The target is an IrrE N-terminal-like domain-containing protein from an unclassified Arthrobacter.

Target sequence: MDSGERLAAELGVRVVATRLPGLLVAATDGRTIYYDERLTLREKRCAITHELVHIEAGHRECQPPAVERKVRVLAAHRLVSWEAVWEHAPWANSIDELAEDVMVTKSVLSDWIASLPAETRMALQRRFECSN

Starting binder sequence: MSEKKSFEEELEELAEAFKKSLKEIKEEEDEELDPAFTAALALEFGKSAFEMLSMLQKKFGASAEEIAEAFKKILSILEKEMQ

All structures and binding outcomes here are computed predictions, and none has been tested at the bench.

The first candidate swaps A to G at position 17 of the binder, and it outperforms the starting design in silico. In the binder's first helix, A17 rests against target P117, whereas glycine has no side chain and hardly reaches that proline. Binder S21 also loses its contact with P117, and binder E51 loses a hydrogen bond to the backbone of target E83. These losses don't explain the gain, especially as glycine usually destabilizes a helix. The G17 variant becomes the working design.

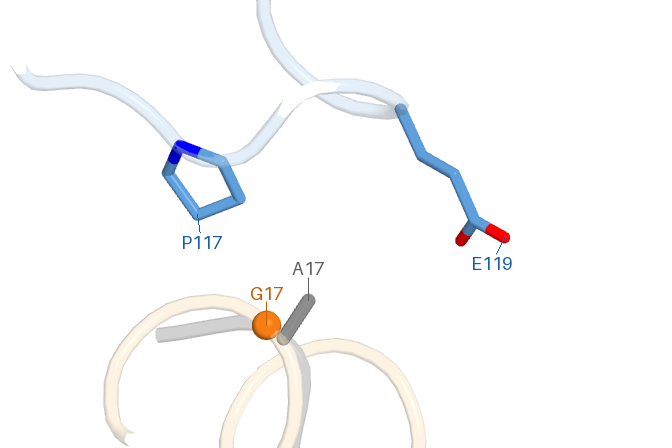
A to G at binder position 17, with the old residue in gray, the new one in orange, and target P117 and E119 in blue. Only one of the repeated predictions is pictured each time, with dashes for its possible hydrogen bonds; the text follows the consensus of the predictions, so the two can differ.

Swapping E to Q at position 51, in the second helix, makes no appreciable difference to the calculation. Glutamine keeps the hydrogen bond to the backbone of target W82 and still lies against that residue, giving up only the contact with target S81. This suggests that the negative charge is dispensable here. The working design keeps E51.

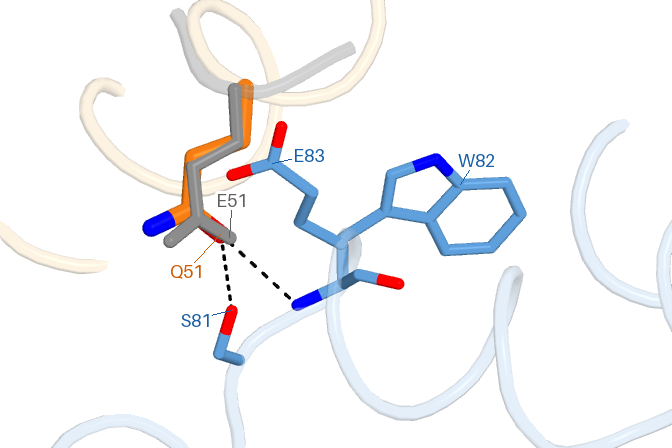
E to Q at binder position 51, beside target S81, W82 and E83.

The next candidate combines L to Q at position 14 with F to Y at position 45, and the modelled interface deteriorates sharply. In the working design, binder L14 only grazes target T120, while binder F45 sits against target V73 and H77. The variant cannot be placed reliably on the target, so there are no new contacts to inspect. The tyrosine hydroxyl may be hard to accommodate, or glutamine may weaken the binder's own hydrophobic packing. Neither swap is kept.

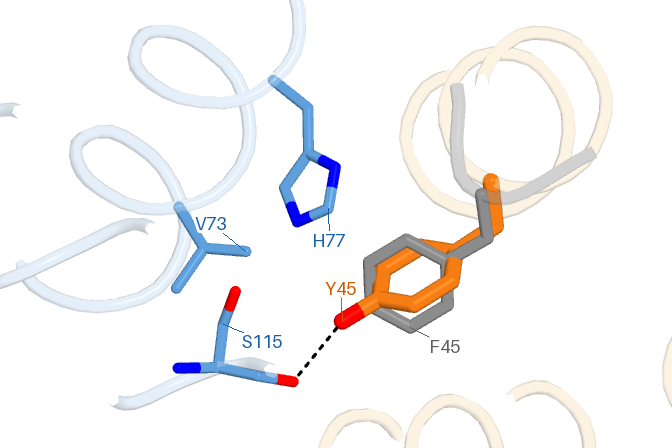
F to Y at binder position 45, with target V73, H77 and S115.

With F to I at position 18 and F to Q at position 37, the design is strongly disfavored by the calculation. Binder F18 normally covers target L116 and P117, and binder F37 fits among target V53, A57, K70, V71 and L74. No dependable arrangement emerges once both rings are gone. A polar amide is probably a poor match for the largely nonpolar patch around position 37, although the smaller, branched isoleucine could also contribute. Both phenylalanines stay.

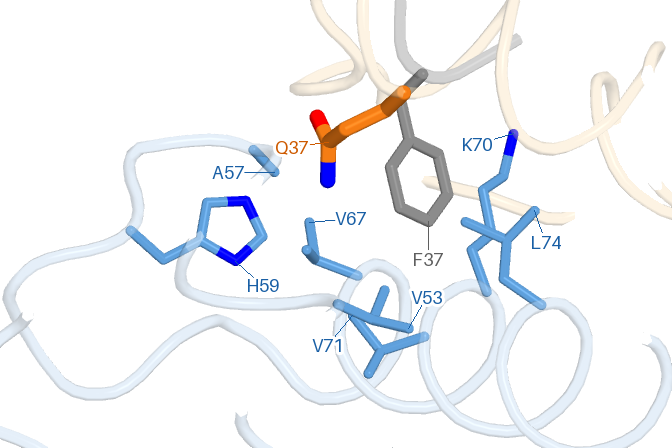
F to Q at binder position 37, among target residues including V53, A57, K70, V71 and L74.

Pairing E to D at position 44 with M to K at position 52 underperforms by a wide margin in silico. Binder E44 stretches along target L74 and H77 and forms a salt bridge with target R78, while binder M52 nestles against target W82 and T120. The variant's placement is too uncertain to read. Aspartate keeps the charge but may lack the reach, and lysine brings a charge where an uncharged side chain met an aromatic ring. Either could be responsible, and both are discarded.

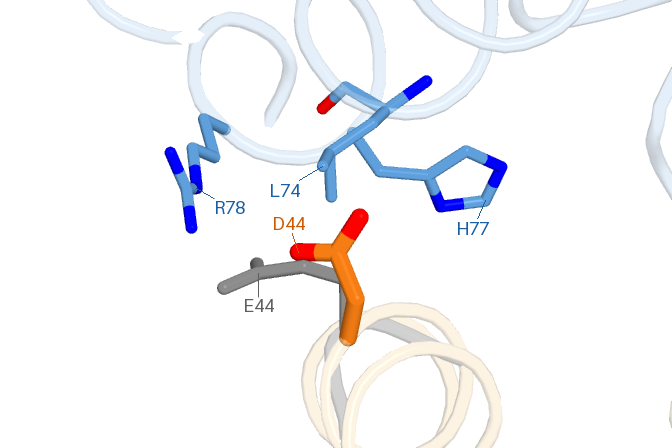
E to D at binder position 44, with the variant laid onto the earlier design's pose beside target L74, H77 and R78.

Another candidate carries S to A at position 21 and S to K at position 54, and the modelled interface improves. Binder S21 had a hydrogen bond to the backbone of target S115, which alanine trades for nonpolar contact with target P117. Position 54 has no lasting contact with the target in either form. Elsewhere, binder E28 gains a backbone hydrogen bond to target K70, and binder E31 meets target A66. Alanine plausibly suits the proline ring, and both new residues favor helices more than serine does, so the credit can't be divided. A21 and K54 join the working design.

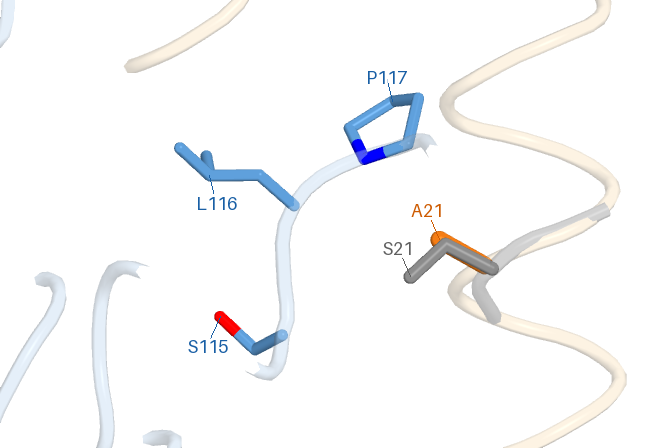
S to A at binder position 21, next to target S115, L116 and P117.

A swap of E to T at position 51 comes out about level with the working design in silico. Here the glutamate hydrogen bonds to target S81 and to the backbone of target W82 and E83. The shorter threonine makes none of those bonds and simply leans on W82 and E83. The bonds may be worth little overall, as often happens when water competes for the same groups. The swap is not carried forward.

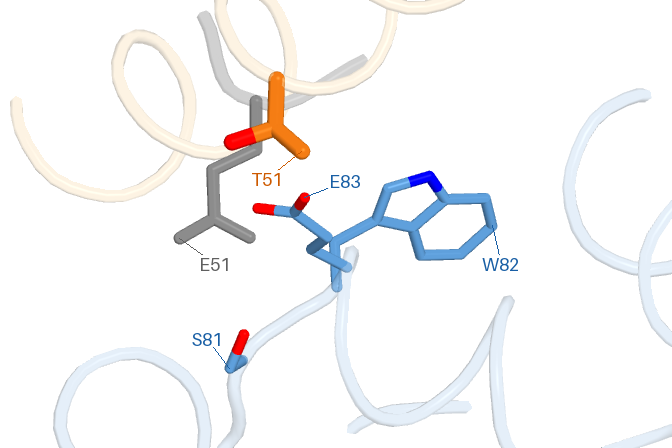
E to T at binder position 51, with target S81, W82 and E83.

Three swaps then arrive together: S to T at position 48, E to Q at position 51 and M to F at position 55. The calculation favors the combination. Binder T48 preserves serine's hydrogen bond to target H77 and, with its extra methyl group, also presses against that histidine. Binder Q51 holds on to the backbone of target W82, and binder F55 takes over methionine's contacts with target W82 and W86, while binder A40 slips away from target L74. Since Q51 alone was neutral earlier, T48 and F55 are the likelier contributors, but neither is isolated. All three are adopted.

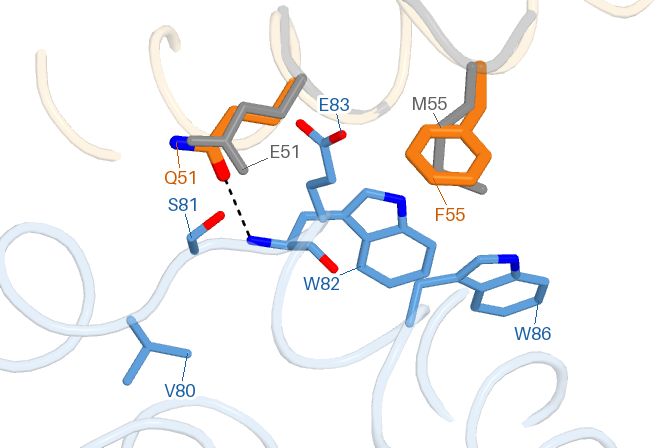
E to Q at binder position 51 and M to F at position 55, near target V80, S81, W82, E83 and W86.

Changing A to R at position 40 while returning F to M at position 55 leaves the predicted outcome essentially unchanged. Binder A40 only skims target L74. Arginine reaches target E56, but it also puts a positive charge close to target R78, so attraction and repulsion may offset each other. Methionine touches the same target tryptophans as phenylalanine, which hints that a ring is not essential at position 55. The working design retains A40 and F55.

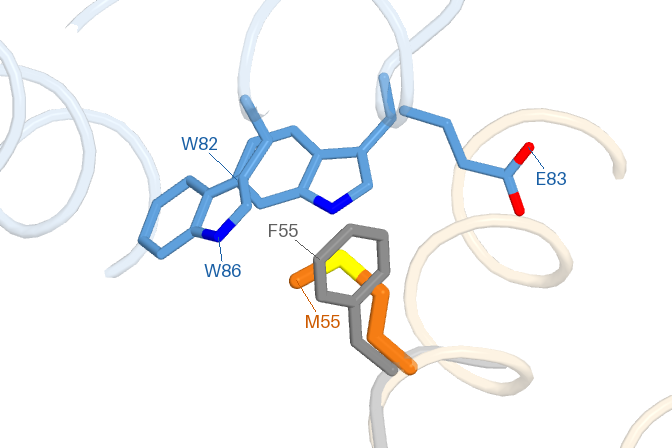
F to M at binder position 55, beside target W82, E83 and W86.

Next come E to D at position 28 and F to W at position 37, and the calculation has no real preference. Shortening binder E28 removes its salt bridge with target R69 and its backbone hydrogen bond to target K70. Binder W37 gains a hydrogen bond to the K70 backbone and stays against target K70 and L74, but loses target A57 and V71. Other contacts are both gained and lost, so the effects may cancel. Neither swap is taken up.

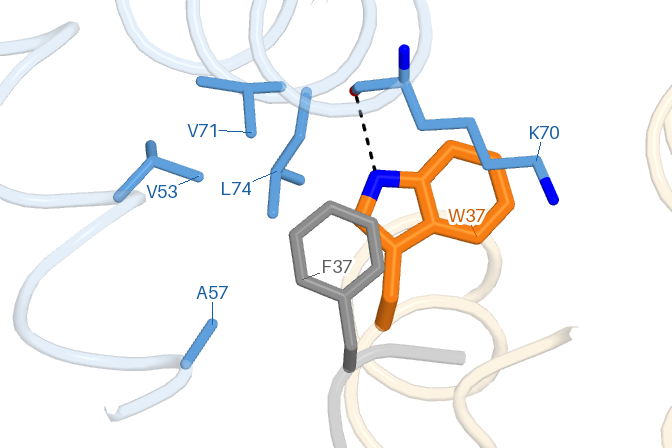
F to W at binder position 37, with target V53, A57, K70, V71 and L74.

The candidate with F to M at position 18 and A to E at position 40 performs much like the working design in silico. Methionine keeps the contact with target P117 but lets go of target L116. Binder E40 lies against target L74 and makes a salt bridge with target R78. The new charge pair might compensate for thinner packing at position 18, or both effects might be small. The working design stays as it is.

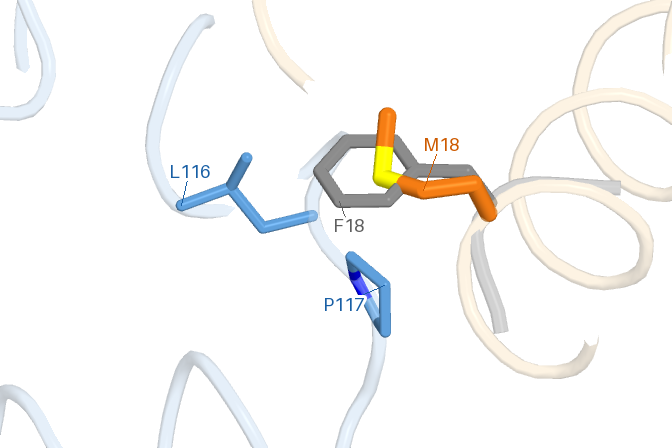
F to M at binder position 18, next to target L116 and P117.

When A to S at position 21 is combined with T to S at position 48, the modelled interface deteriorates severely. Both swaps restore starting residues. Binder S21 now only brushes target S115, L116 and P117, without recovering its old hydrogen bond. Binder S48 still bonds to target H77 but no longer fits snugly against it. Binder F37 also loses target A57, and new contacts from binder A40, L41 and E44 don't rescue the design. Close nonpolar contact at position 21, position 48 or both seems to matter a good deal, and A21 and T48 remain.

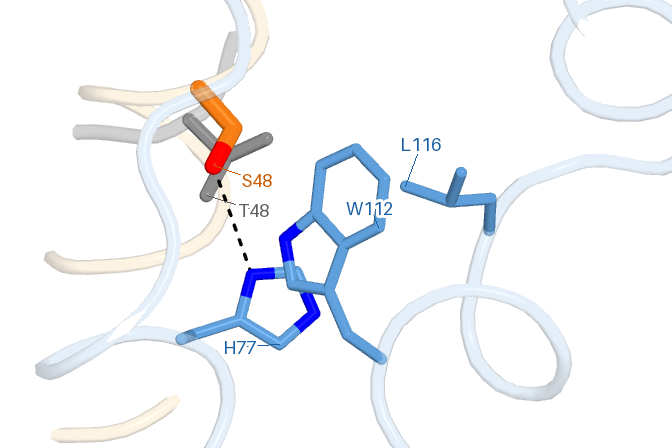
T to S at binder position 48, with target H77, W112 and L116.

A candidate bearing F to W at position 18 and K to R at position 47 outperforms the working design in silico. The larger indole of binder W18 keeps target L116 and P117 and extends to target H77, bridging parts of the target that are distant in sequence. Binder K47 had no persistent partner, whereas arginine hydrogen bonds to the H77 backbone. Binder I25 also picks up target V73. Fuller engagement of H77 is a reasonable explanation, and either swap could supply it. Both enter the working design.

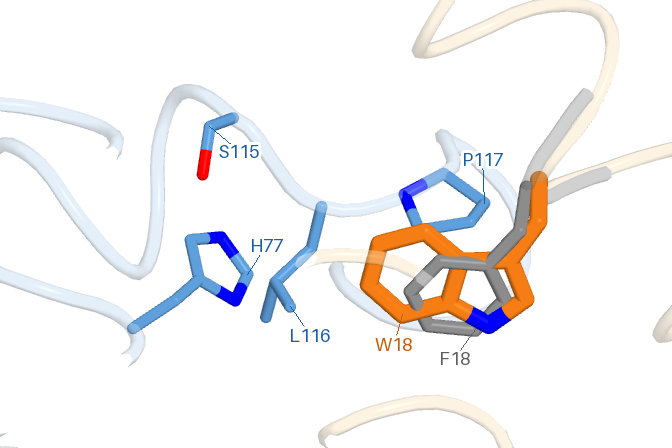
F to W at binder position 18, beside target H77, S115, L116 and P117.

Swapping W to L at position 18 and T to V at position 48 is heavily disfavored by the calculation. Both original residues touch target H77, and without them the model finds no trustworthy way to seat the binder. Leucine is probably too small to span target H77, L116 and P117. Valine has nearly the shape of threonine but lacks the hydroxyl that bonds to the histidine. The two losses can't be separated, and the working design keeps W18 and T48.

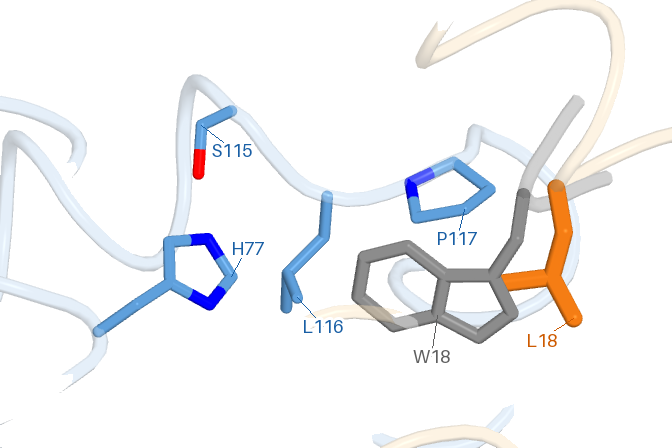
W to L at binder position 18, with target H77, S115, L116 and P117.

The following candidate has F to Y at position 37, R to Q at position 47 and Q to I at position 51, and it greatly underperforms in silico. Its binding mode is unresolved, leaving only the old contacts as clues. Tyrosine adds a hydroxyl where binder F37 meets target A57, K70, V71 and L74. Glutamine may not reach the backbone of target H77 as arginine does, and an isoleucine side chain cannot hydrogen bond to the backbone of target W82. Threonine lost that bond at no evident cost, so its absence alone is an unlikely cause. All three swaps are dropped.

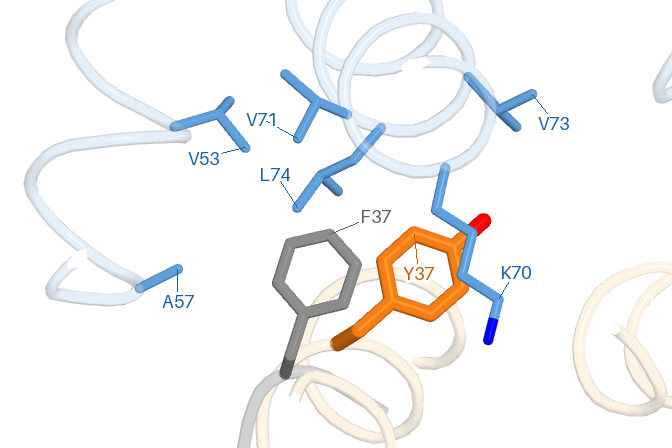
F to Y at binder position 37, among target V53, A57, K70, V71, V73 and L74.

With E to D at position 29 and Q to A at position 57, the modelled interface improves. Binder residue 29 lies in the loop after the first helix and touches target A66 as either acid. Binder residue 57, in the second helix, makes no sustained target contact before or after. The contacts don't account for this result, though an effect on the binder's own loop or helix is possible. Both swaps are kept.

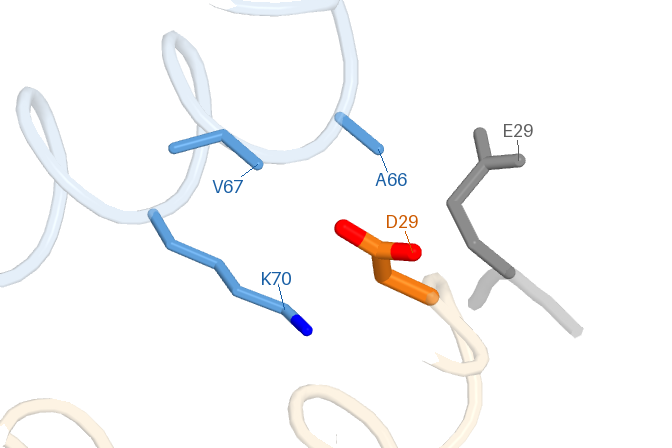
E to D at binder position 29, near target A66, V67 and K70.

That candidate is the best overall, and it far outperforms the starting design in silico, with a confidently predicted interface. It differs from the start by G17, W18, A21, D29, R47, T48, Q51, K54, F55 and A57.

Final binder sequence: MSEKKSFEEELEELAEGWKKALKEIKEEDDEELDPAFTAALALEFGRTAFQMLKFLAKKFGASAEEIAEAFKKILSILEKEMQ

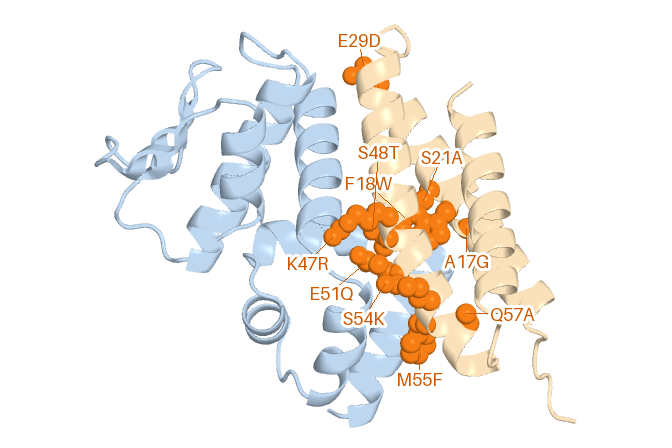
The whole final complex, with the target in pale blue, the binder in pale orange, and side chains that differ from the start as orange spheres.

The predictions favor a binder that surrounds target H77 and covers the nearby L116 and P117. On the binder, that means a large aromatic at position 18, a small nonpolar residue at 21, phenylalanine at 45, arginine at 47 to reach the target backbone, and threonine at 48 for both a hydrogen bond and close packing. A second anchor is an aromatic at binder position 37 against the target patch around K70, V71 and L74, supported by binder I25 and L41. Bulky nonpolar residues at binder positions 52 and 55 cover target W82 and W86. Binder glutamates 44 and 28 pair with target R78 and R69, respectively, though the latter pair appears negotiable, and binder positions 40 and 51 tolerate several side chains.

The predictions disfavor designs that put polar or charged groups into the nonpolar contacts at binder positions 37, 45 and 52, use a branched aliphatic residue at 18, return to serine at 21, shorten the acid at 44, or take either the methyl or the hydroxyl from T48. Each of those warnings comes from combined swaps, so the broad preference for snug nonpolar packing is better supported than any single prohibition.